Engineer: The target is a LytTR family DNA-binding domain-containing protein from Leuconostoc, with this sequence: MKMIYVSFSEKAGFIIFRICLFTTVNKIRRMLGEEKINVKQGSDYLSFKISDIERIYTENHNVFCEINSCKYKLKERIYEMVDLLPHDTFFQISQSEIVNCKFIDKFKLTSTGLYQVILKNDVVTYASRRCMYKIKKEYLK

The starting nanobody, numbered sequentially along its chain, is: DVQLQESGGGLVQAGGSLRLSCAASGSINRDYIYGWWRQAPGKEREFVARILGFGDTKLADSVKGRFTISIDSAENTLALQMNRLKPEDTAVYYCFASHYHRYWGQGTQVTVSS

Computed backbone of the complex, before any changes:
């Protein structure tokens, strides 16, 4: 049984997407967040739960992730991360950026029609119009 | 990069007030979050206050009703008005700006004596 709960709240120009996903028993492993990703920091090898990744983005031809507000380099390209990550909790918000919905605080519609994506640690990034349209259509009722 | 410079720190008695200022390189921009974090000795850096769009404010519970965050567009500065200061407010206060990445100032010491 798959249950998707989406709450929508608009106040003072903010749109808040809340996506509560209940996956089938066949996907229990992903719900528990036990999958890990390995990253390199200097000579050290670090292992993090995928569910703790806050955002993934391209900068200067490299792909980075952020975990606990710290930046780590990934070997994977953005399109590889899209395939690897749980689709029900990680949203591609542009060609170059993926965010974990767990860490989204709010969306803010700007005067230019783009959406600011504000994370719980006060990072500000942007979702493309195409990506926001897809998110609204697929997850807002 | 955004360059940030804090000023206005110092020593004050409990119950007193201080006003911190933060000058930003370039123009203060309504698309950015601006704010303050602080770090007491031996503790992790903690959130104090932030402002988005020159009007959407958020304050830590420990400072609500005592601190006020504001932007002065004409002076191109961010301000933190701190009233009814307590010894537990003693910390290095860091200005920050956030747009894609977070940028930090060098910090200014605030010391509240009992």
């Amino acid at each position: 049984m798959k249950m998707i709960y989406v709450s929508f709240s608009e106040k003072a120009g903010f749109i808040i997407f809340r996506i509560c996903l209940f996956t089938t028993v066949n996907k229990i492993r992903r719900m528990l967040g036990e999958e890990k990703i390995n990253v390199k920091q200097g000579s050290d090898y670090l292992s993090f739960k995928i569910s703790d990744i806050e955002r993934i983005y391209t900068e200067n031809h490299n792909v980075f992730c952020e975990i606990n507000s710290c930046k780590y380099k990934l070997k994977e390209r953005i399109y590889e991360m899209v395939d690897l990550l749980p689709h029900d909790t990680f949203f591609q918000i542009s060609q170059s950026e993926i965010v974990n919905c767990k860490f989204i605080d709010k969306f803010k519609l700007t005067s230019t029609g783009l959406y600011q994506v504000i994370l719980k640690n006060d990072v500000v990034t942007y979702a493309s119009r195409r990506c926001m349209y897809k998110i609204k259509k697929e997850y807002l009722k | 990069d955004v360059q940030l410079q804090e000023s206005g720190g110092g020593l004050v008695q409990a119950g007193g007030s201080l006003r911190l200022s933060c000058a930003a390189s370039g123009s203060i921009n309504r698309d950015y979050i601006y704010g303050w974090w602080r770090q007491a000795p031996g503790k992790e850096r903690e959130f104090v206050a932030r402002i988005l769009g020159f009007g959407d404010t958020k304050l830590a519970d420990s400072v609500k009703g005592r601190f006020t965050i504001s932007i002065d567009s004409a002076e191109n500065t961010l301000a933190l008005q701190m009233n009814r200061l307590k010894p537990e407010d003693t910390a290095v206060y860091y200005c920050f700006a956030s747009h894609y990445h977070r940028y930090w100032g060098q910090g200014t010491q605030v010391t509240v004596s009992s």

Analyst: All structures here are computed, so every effect on binding is a prediction rather than a measurement.

Engineer: What happens with S98G/Y100D in the binder's CDR3?

Analyst: It ranks far lower than the start. S98 normally hydrogen-bonds to the backbone of target D122, while Y100 rests against target T125 and Y126 and uses its backbone to bond with R55 and V124. The mutant has no reliable placement on the target. Losing a hydroxyl and an aromatic ring could each matter, and this pair cannot separate them.

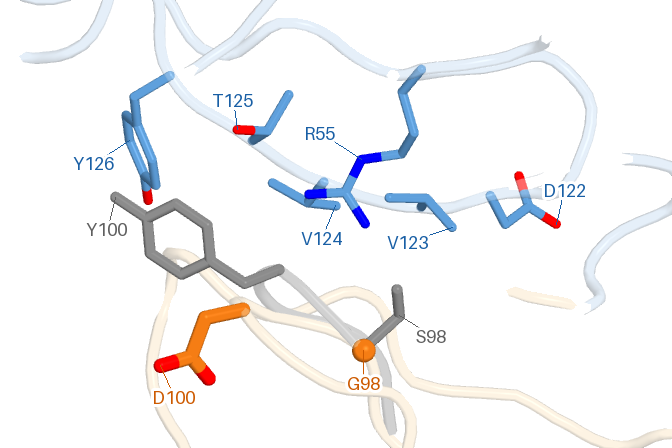
S98G/Y100D laid onto the earlier pose near target R55 and D122 to Y126, with old side chains gray, new ones orange and target residues blue. The close-ups each come from a single predicted structure, whose polar contacts are dashed; some don't hold up in repeat predictions, and the text doesn't count them.

Engineer: And R102S, further along that loop?

Analyst: The modelled interaction gets much weaker. R102 hydrogen-bonds to target S69 and the backbone of target N121, and with serine the binding mode becomes uncertain. Serine can also donate a hydrogen bond, but probably lacks the reach to span those two loops.

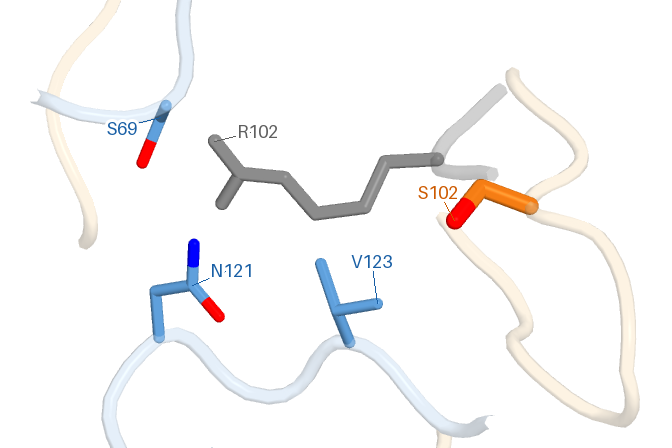
R102S beside target S69, N121 and V123.

Engineer: How does its neighbor fare with H101G?

Analyst: That mutant falls far behind in the prediction. The histidine ring lies against target Y57 and hydrogen-bonds to target E59. Glycine can do neither and may loosen the loop too, which could explain why no dependable complex emerges.

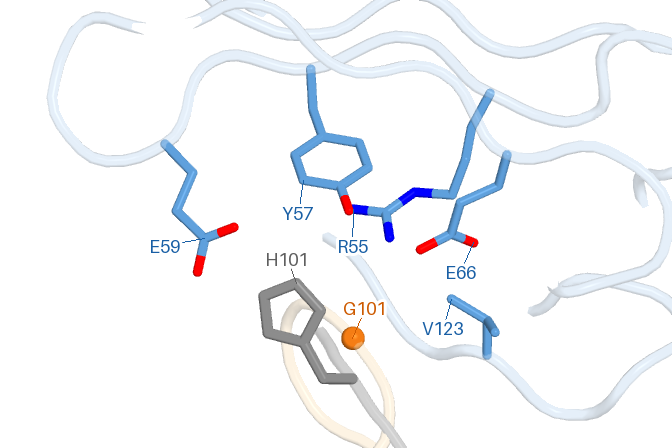
H101G with target R55, Y57, E59, E66 and V123.

Engineer: What about G53R in CDR2?

Analyst: It is a much poorer predicted binder. G53 only grazes target K108, and the arginine version has no settled position. A long cation beside a lysine may cause crowding or repulsion, or the loop may need a backbone shape that glycine adopts more easily.

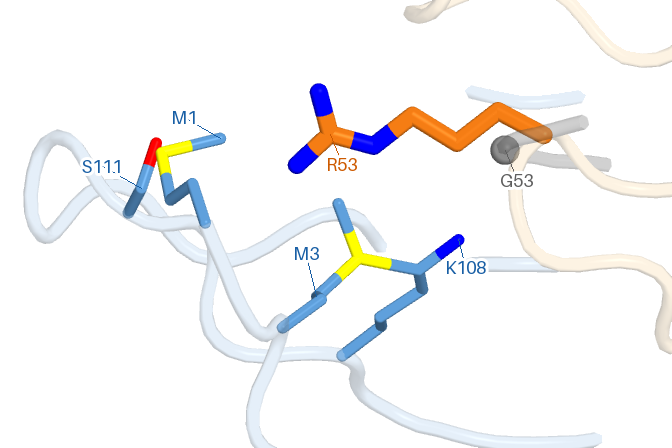
G53R with target K108, S111, M1 and M3.

Engineer: Over in CDR1, what does D31A do?

Analyst: It ranks lower, though by less than the earlier mutants. D31 hydrogen-bonds to target Q116 through its backbone, which alanine retains, yet the mutant's placement is uncertain. That contact alone doesn't explain the drop.

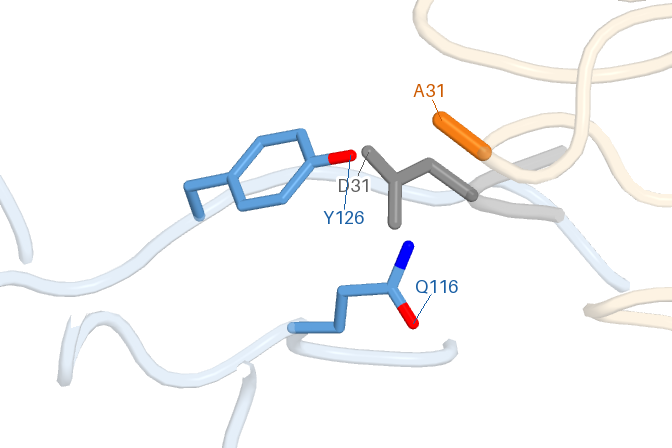
D31A near target Q116 and Y126.

Engineer: Suppose H101G is paired with a second mutation, as H99R/H101G?

Analyst: The pair is predicted to be very damaging. H99 lies against target Y126 and hydrogen-bonds to it, H101 engages target Y57 and E59, and the mutant yields no trustworthy replacement contacts. H101G already does badly alone, so we learn only that R99 doesn't rescue it.

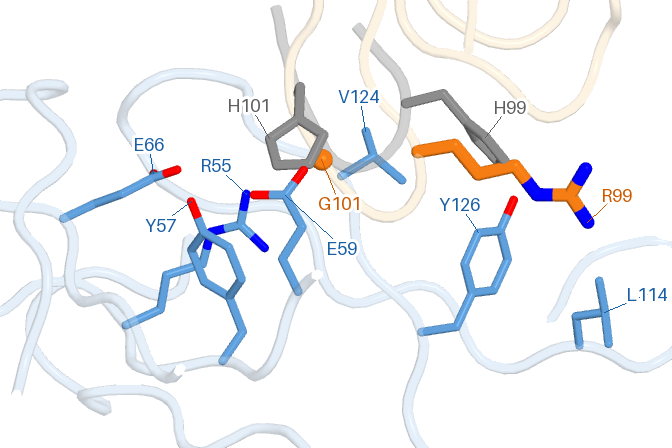
H99R/H101G with target R55, Y57, E59, E66, L114, V124 and Y126.

Engineer: What about two serines, D31S/G53S?

Analyst: This comes out far behind the start in the prediction. The originals offer a backbone bond to target Q116 and a glancing contact with target K108, while the mutant cannot be placed with confidence. Both substitutions for G53 appear in much poorer mutants, which fits a preference for glycine, but D31S may contribute here.

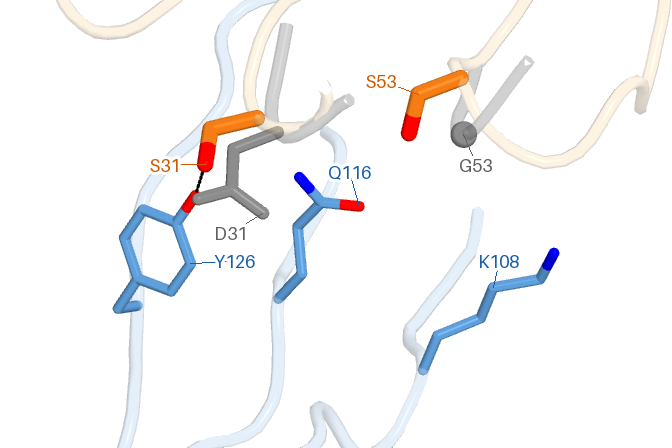
D31S/G53S near target K108, Q116 and Y126.

Engineer: How does I33L/G55D, across CDR1 and CDR2, compare?

Analyst: It ranks higher and becomes the working design. L33 sits against target D122 and V124, as isoleucine does, and position 55 has no consistent contact before or after. Elsewhere, binder S98 gains a close contact with target V124 and a hydrogen bond to its backbone. Leucine's different branching may let CDR3 settle better, or aspartate may suit the lysines in this part of the target, but neither mutation is tested alone.

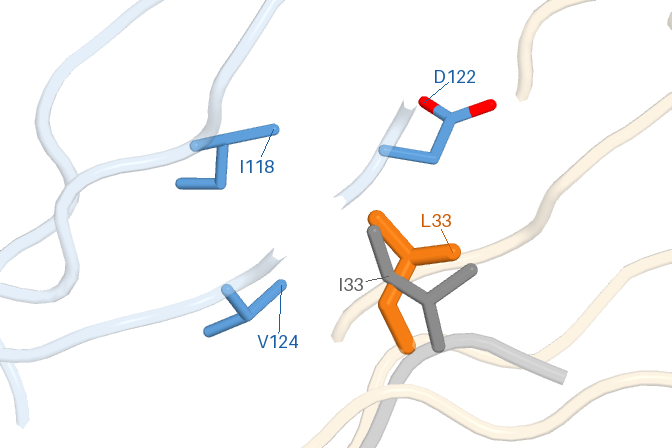
I33L against target I118, D122 and V124.

Engineer: With those two in place, what does R50I do in CDR2?

Analyst: The modelled interaction becomes far weaker. R50 forms a salt bridge with target D122, although it also sits near the positive charge of target K106. Isoleucine removes both the attraction and the repulsion, and leaves no convincing binding mode. I infer that the salt bridge is worth more than the nearby lysine costs.

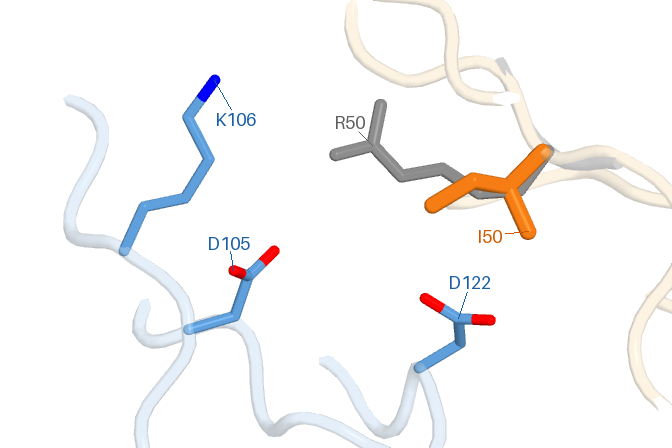
R50I laid onto the earlier pose beside target D105, K106 and D122.

Engineer: And Y100E by itself?

Analyst: It ranks far below the working design. Y100 pairs backbone to backbone with target V124, bonds to target R55 and leans on target T125 and Y126. Glutamate could in principle keep the backbone bonds, but its mutant has no reliable placement. As with the Y100D pair, an acid seems a poor substitute for the ring, even with an arginine nearby.

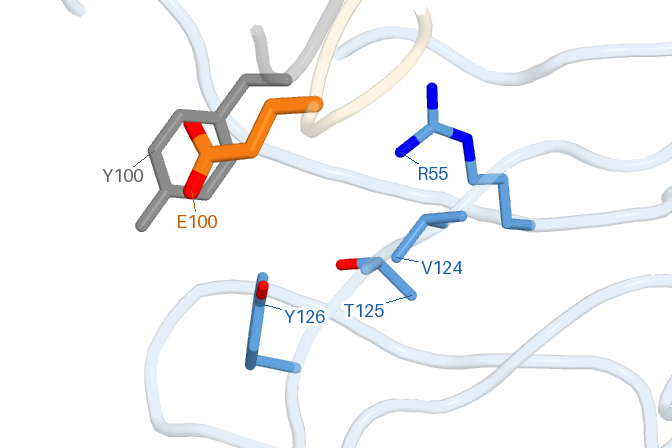
Y100E with target R55, V124, T125 and Y126.

Engineer: What comes of L52Y in CDR2?

Analyst: The prediction puts it far behind. L52 nestles against target I118 and K108, whereas with tyrosine the complex is poorly defined. The larger, rigid ring may not fit that space.

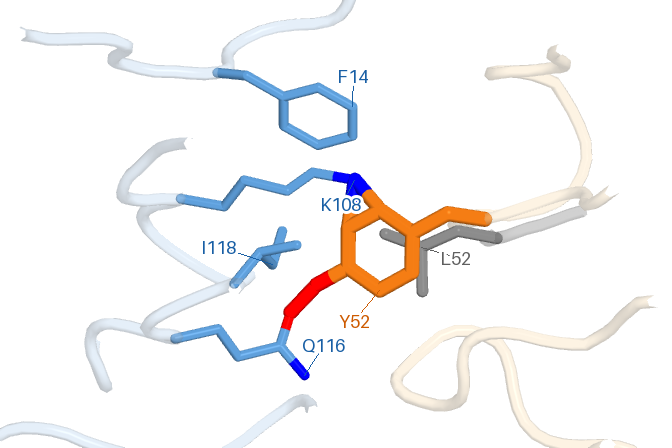
L52Y among target F14, K108, Q116 and I118.

Engineer: What about D31Y/L52G?

Analyst: It is a better predicted binder and takes over as the working design. Y31 trades the backbone bond to target Q116 for one to target Y126, lies against Y126 and T112, and hydrogen-bonds to T112. G52 gives up leucine's contacts, but binder L33 now reaches target I118, and framework W37 touches target N121 and hydrogen-bonds to target D122.

Binder R50 also escapes its closeness to target K106, while S98 loses its snug contact with target V124 and H99 its bond to target Y126. Removing bulk at 52 may let the binder reseat as the new ring adds contact, though the gain belongs to the pair.

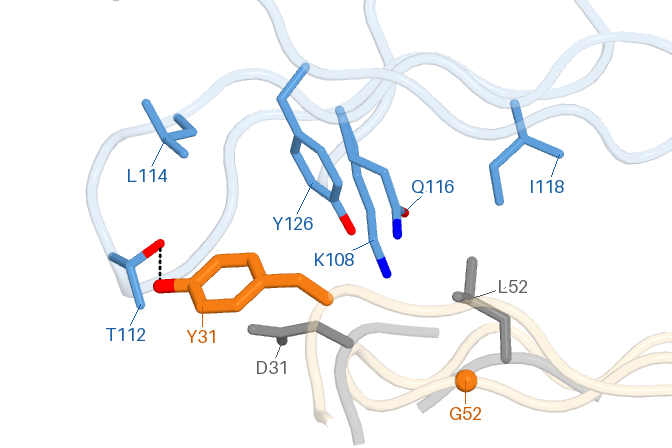
D31Y/L52G with target K108, T112, L114, Q116, I118 and Y126.

Engineer: From there, how does L33V/F54Y do?

Analyst: It ranks much lower. V33 keeps target I118 and V124 but loses D122. In CDR2, F54 lies against target T110, T112 and Y126 and makes a backbone bond to target K108, whereas Y54 rests on K108 and hydrogen-bonds to target S111.

Binder Y31 loses its bond to target T112 and its packing with Y126, and binder D56 its bond to target Q116. Extra contacts from binder S98 to V124 and Y100 to Y126 evidently don't compensate. The added hydroxyl may pull the ring out of place, but the shorter valine could share the blame.

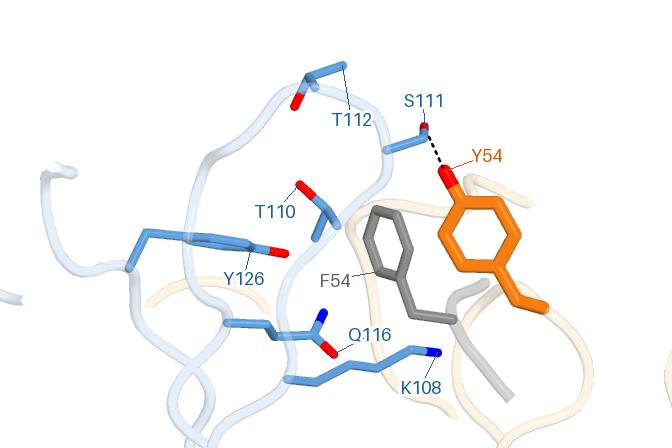
F54Y with target K108, T110, S111, T112, Q116 and Y126.

Engineer: And R50M/S98Y?

Analyst: That combination is predicted to be severely damaging. In the working design, R50 forms salt bridges with target D105 and D122 and touches I118, while S98 bonds to the target backbone at D122 and V124. The mutant has no credible binding mode. Methionine lacks the charge, echoing R50I, and tyrosine may be too large for serine's place, though their effects aren't separated.

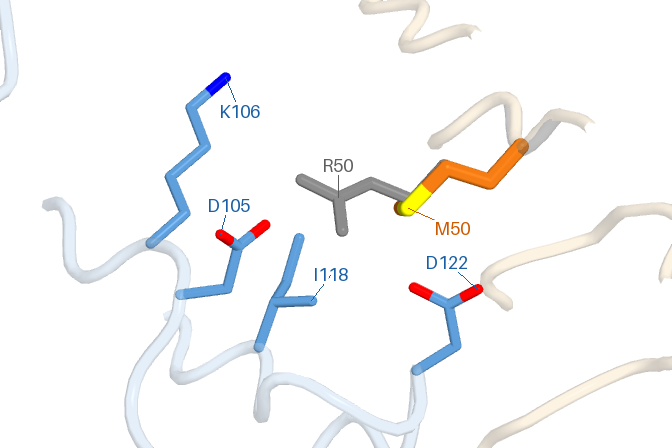
R50M laid onto the earlier pose near target D105, K106, I118 and D122.

Engineer: What does F96L do at the base of CDR3?

Analyst: It comes out ahead in the prediction, so L96 joins the working design. Both side chains rest against target D122, so the contacts don't explain the gain. A smaller residue might fit more comfortably where several binder side chains converge.

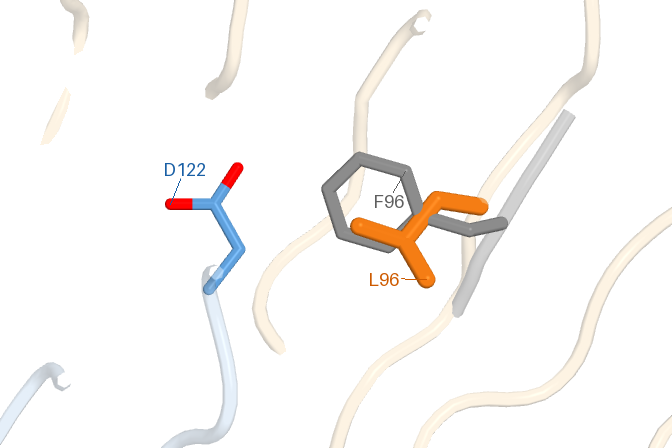
F96L beside target D122.

Engineer: How about Y31M/F54R?

Analyst: The modelled interaction gets far weaker. Y31 hydrogen-bonds to target T112 and Y126 and lies against L114 and Y126, while F54 covers target T110 and T112 and bonds to K108 through its backbone. Neither replacement holds a consistent contact, and binder R50 loses its contact with target I118. Flexible chains seem unable to stand in for the two rings, although either mutation could dominate.

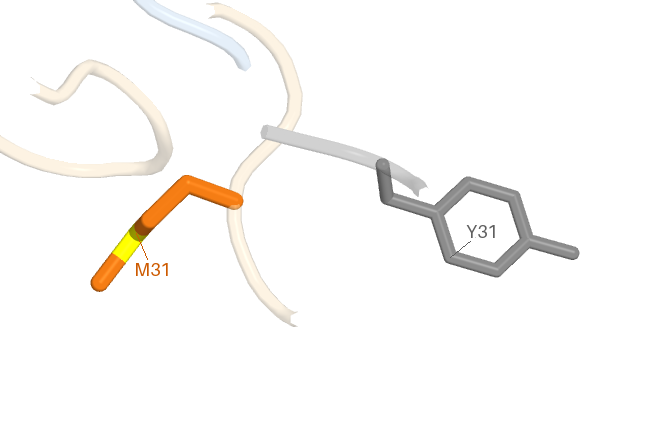
Y31M with the old binder laid onto the new pose, where no target residue is close enough to be drawn.

Engineer: Which design is best overall?

Analyst: The one carrying D31Y/I33L/L52G/G55D/F96L. It ranks far above the start and has a confidently predicted interface. Its sequence is: DVQLQESGGGLVQAGGSLRLSCAASGSINRYYLYGWWRQAPGKEREFVARIGGFDDTKLADSVKGRFTISIDSAENTLALQMNRLKPEDTAVYYCLASHYHRYWGQGTQVTVSS

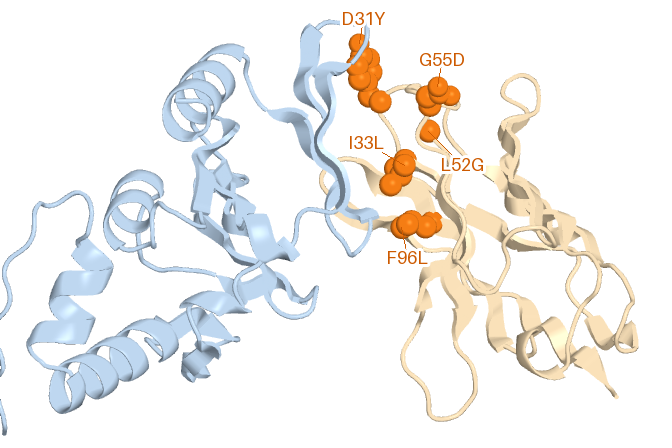
The whole final complex, with the target pale blue, the binder pale orange and side chains that differ from the start as orange spheres.

Engineer: So what does this target want from a binder?

Analyst: The predictions favor a binder built around target D122 and the strand that follows it. Binder R50 supplies a positive charge for D122 and D105, L33, W37, F47 and L96 surround D122, and the small S98 bonds to the target backbone. In CDR3, they favor the Y100 ring against target T125, the polar H101 ring at target Y57 and E59, and the long R102 reaching target S69 and N121.

Along the target's T110 to Y126 surface, the best design uses aromatic Y31 and F54, with glycines at 52 and 53, though some of that support comes only from paired mutations. Binder D56 and K58 complement target K106 and D105, and D55 bonds to K106 through its backbone, but none of these is tested alone.

The predictions argue against removing the charge at 50, adding bulk at 52 or 53, placing an acid at 100, or trimming the side chains at 101 and 102.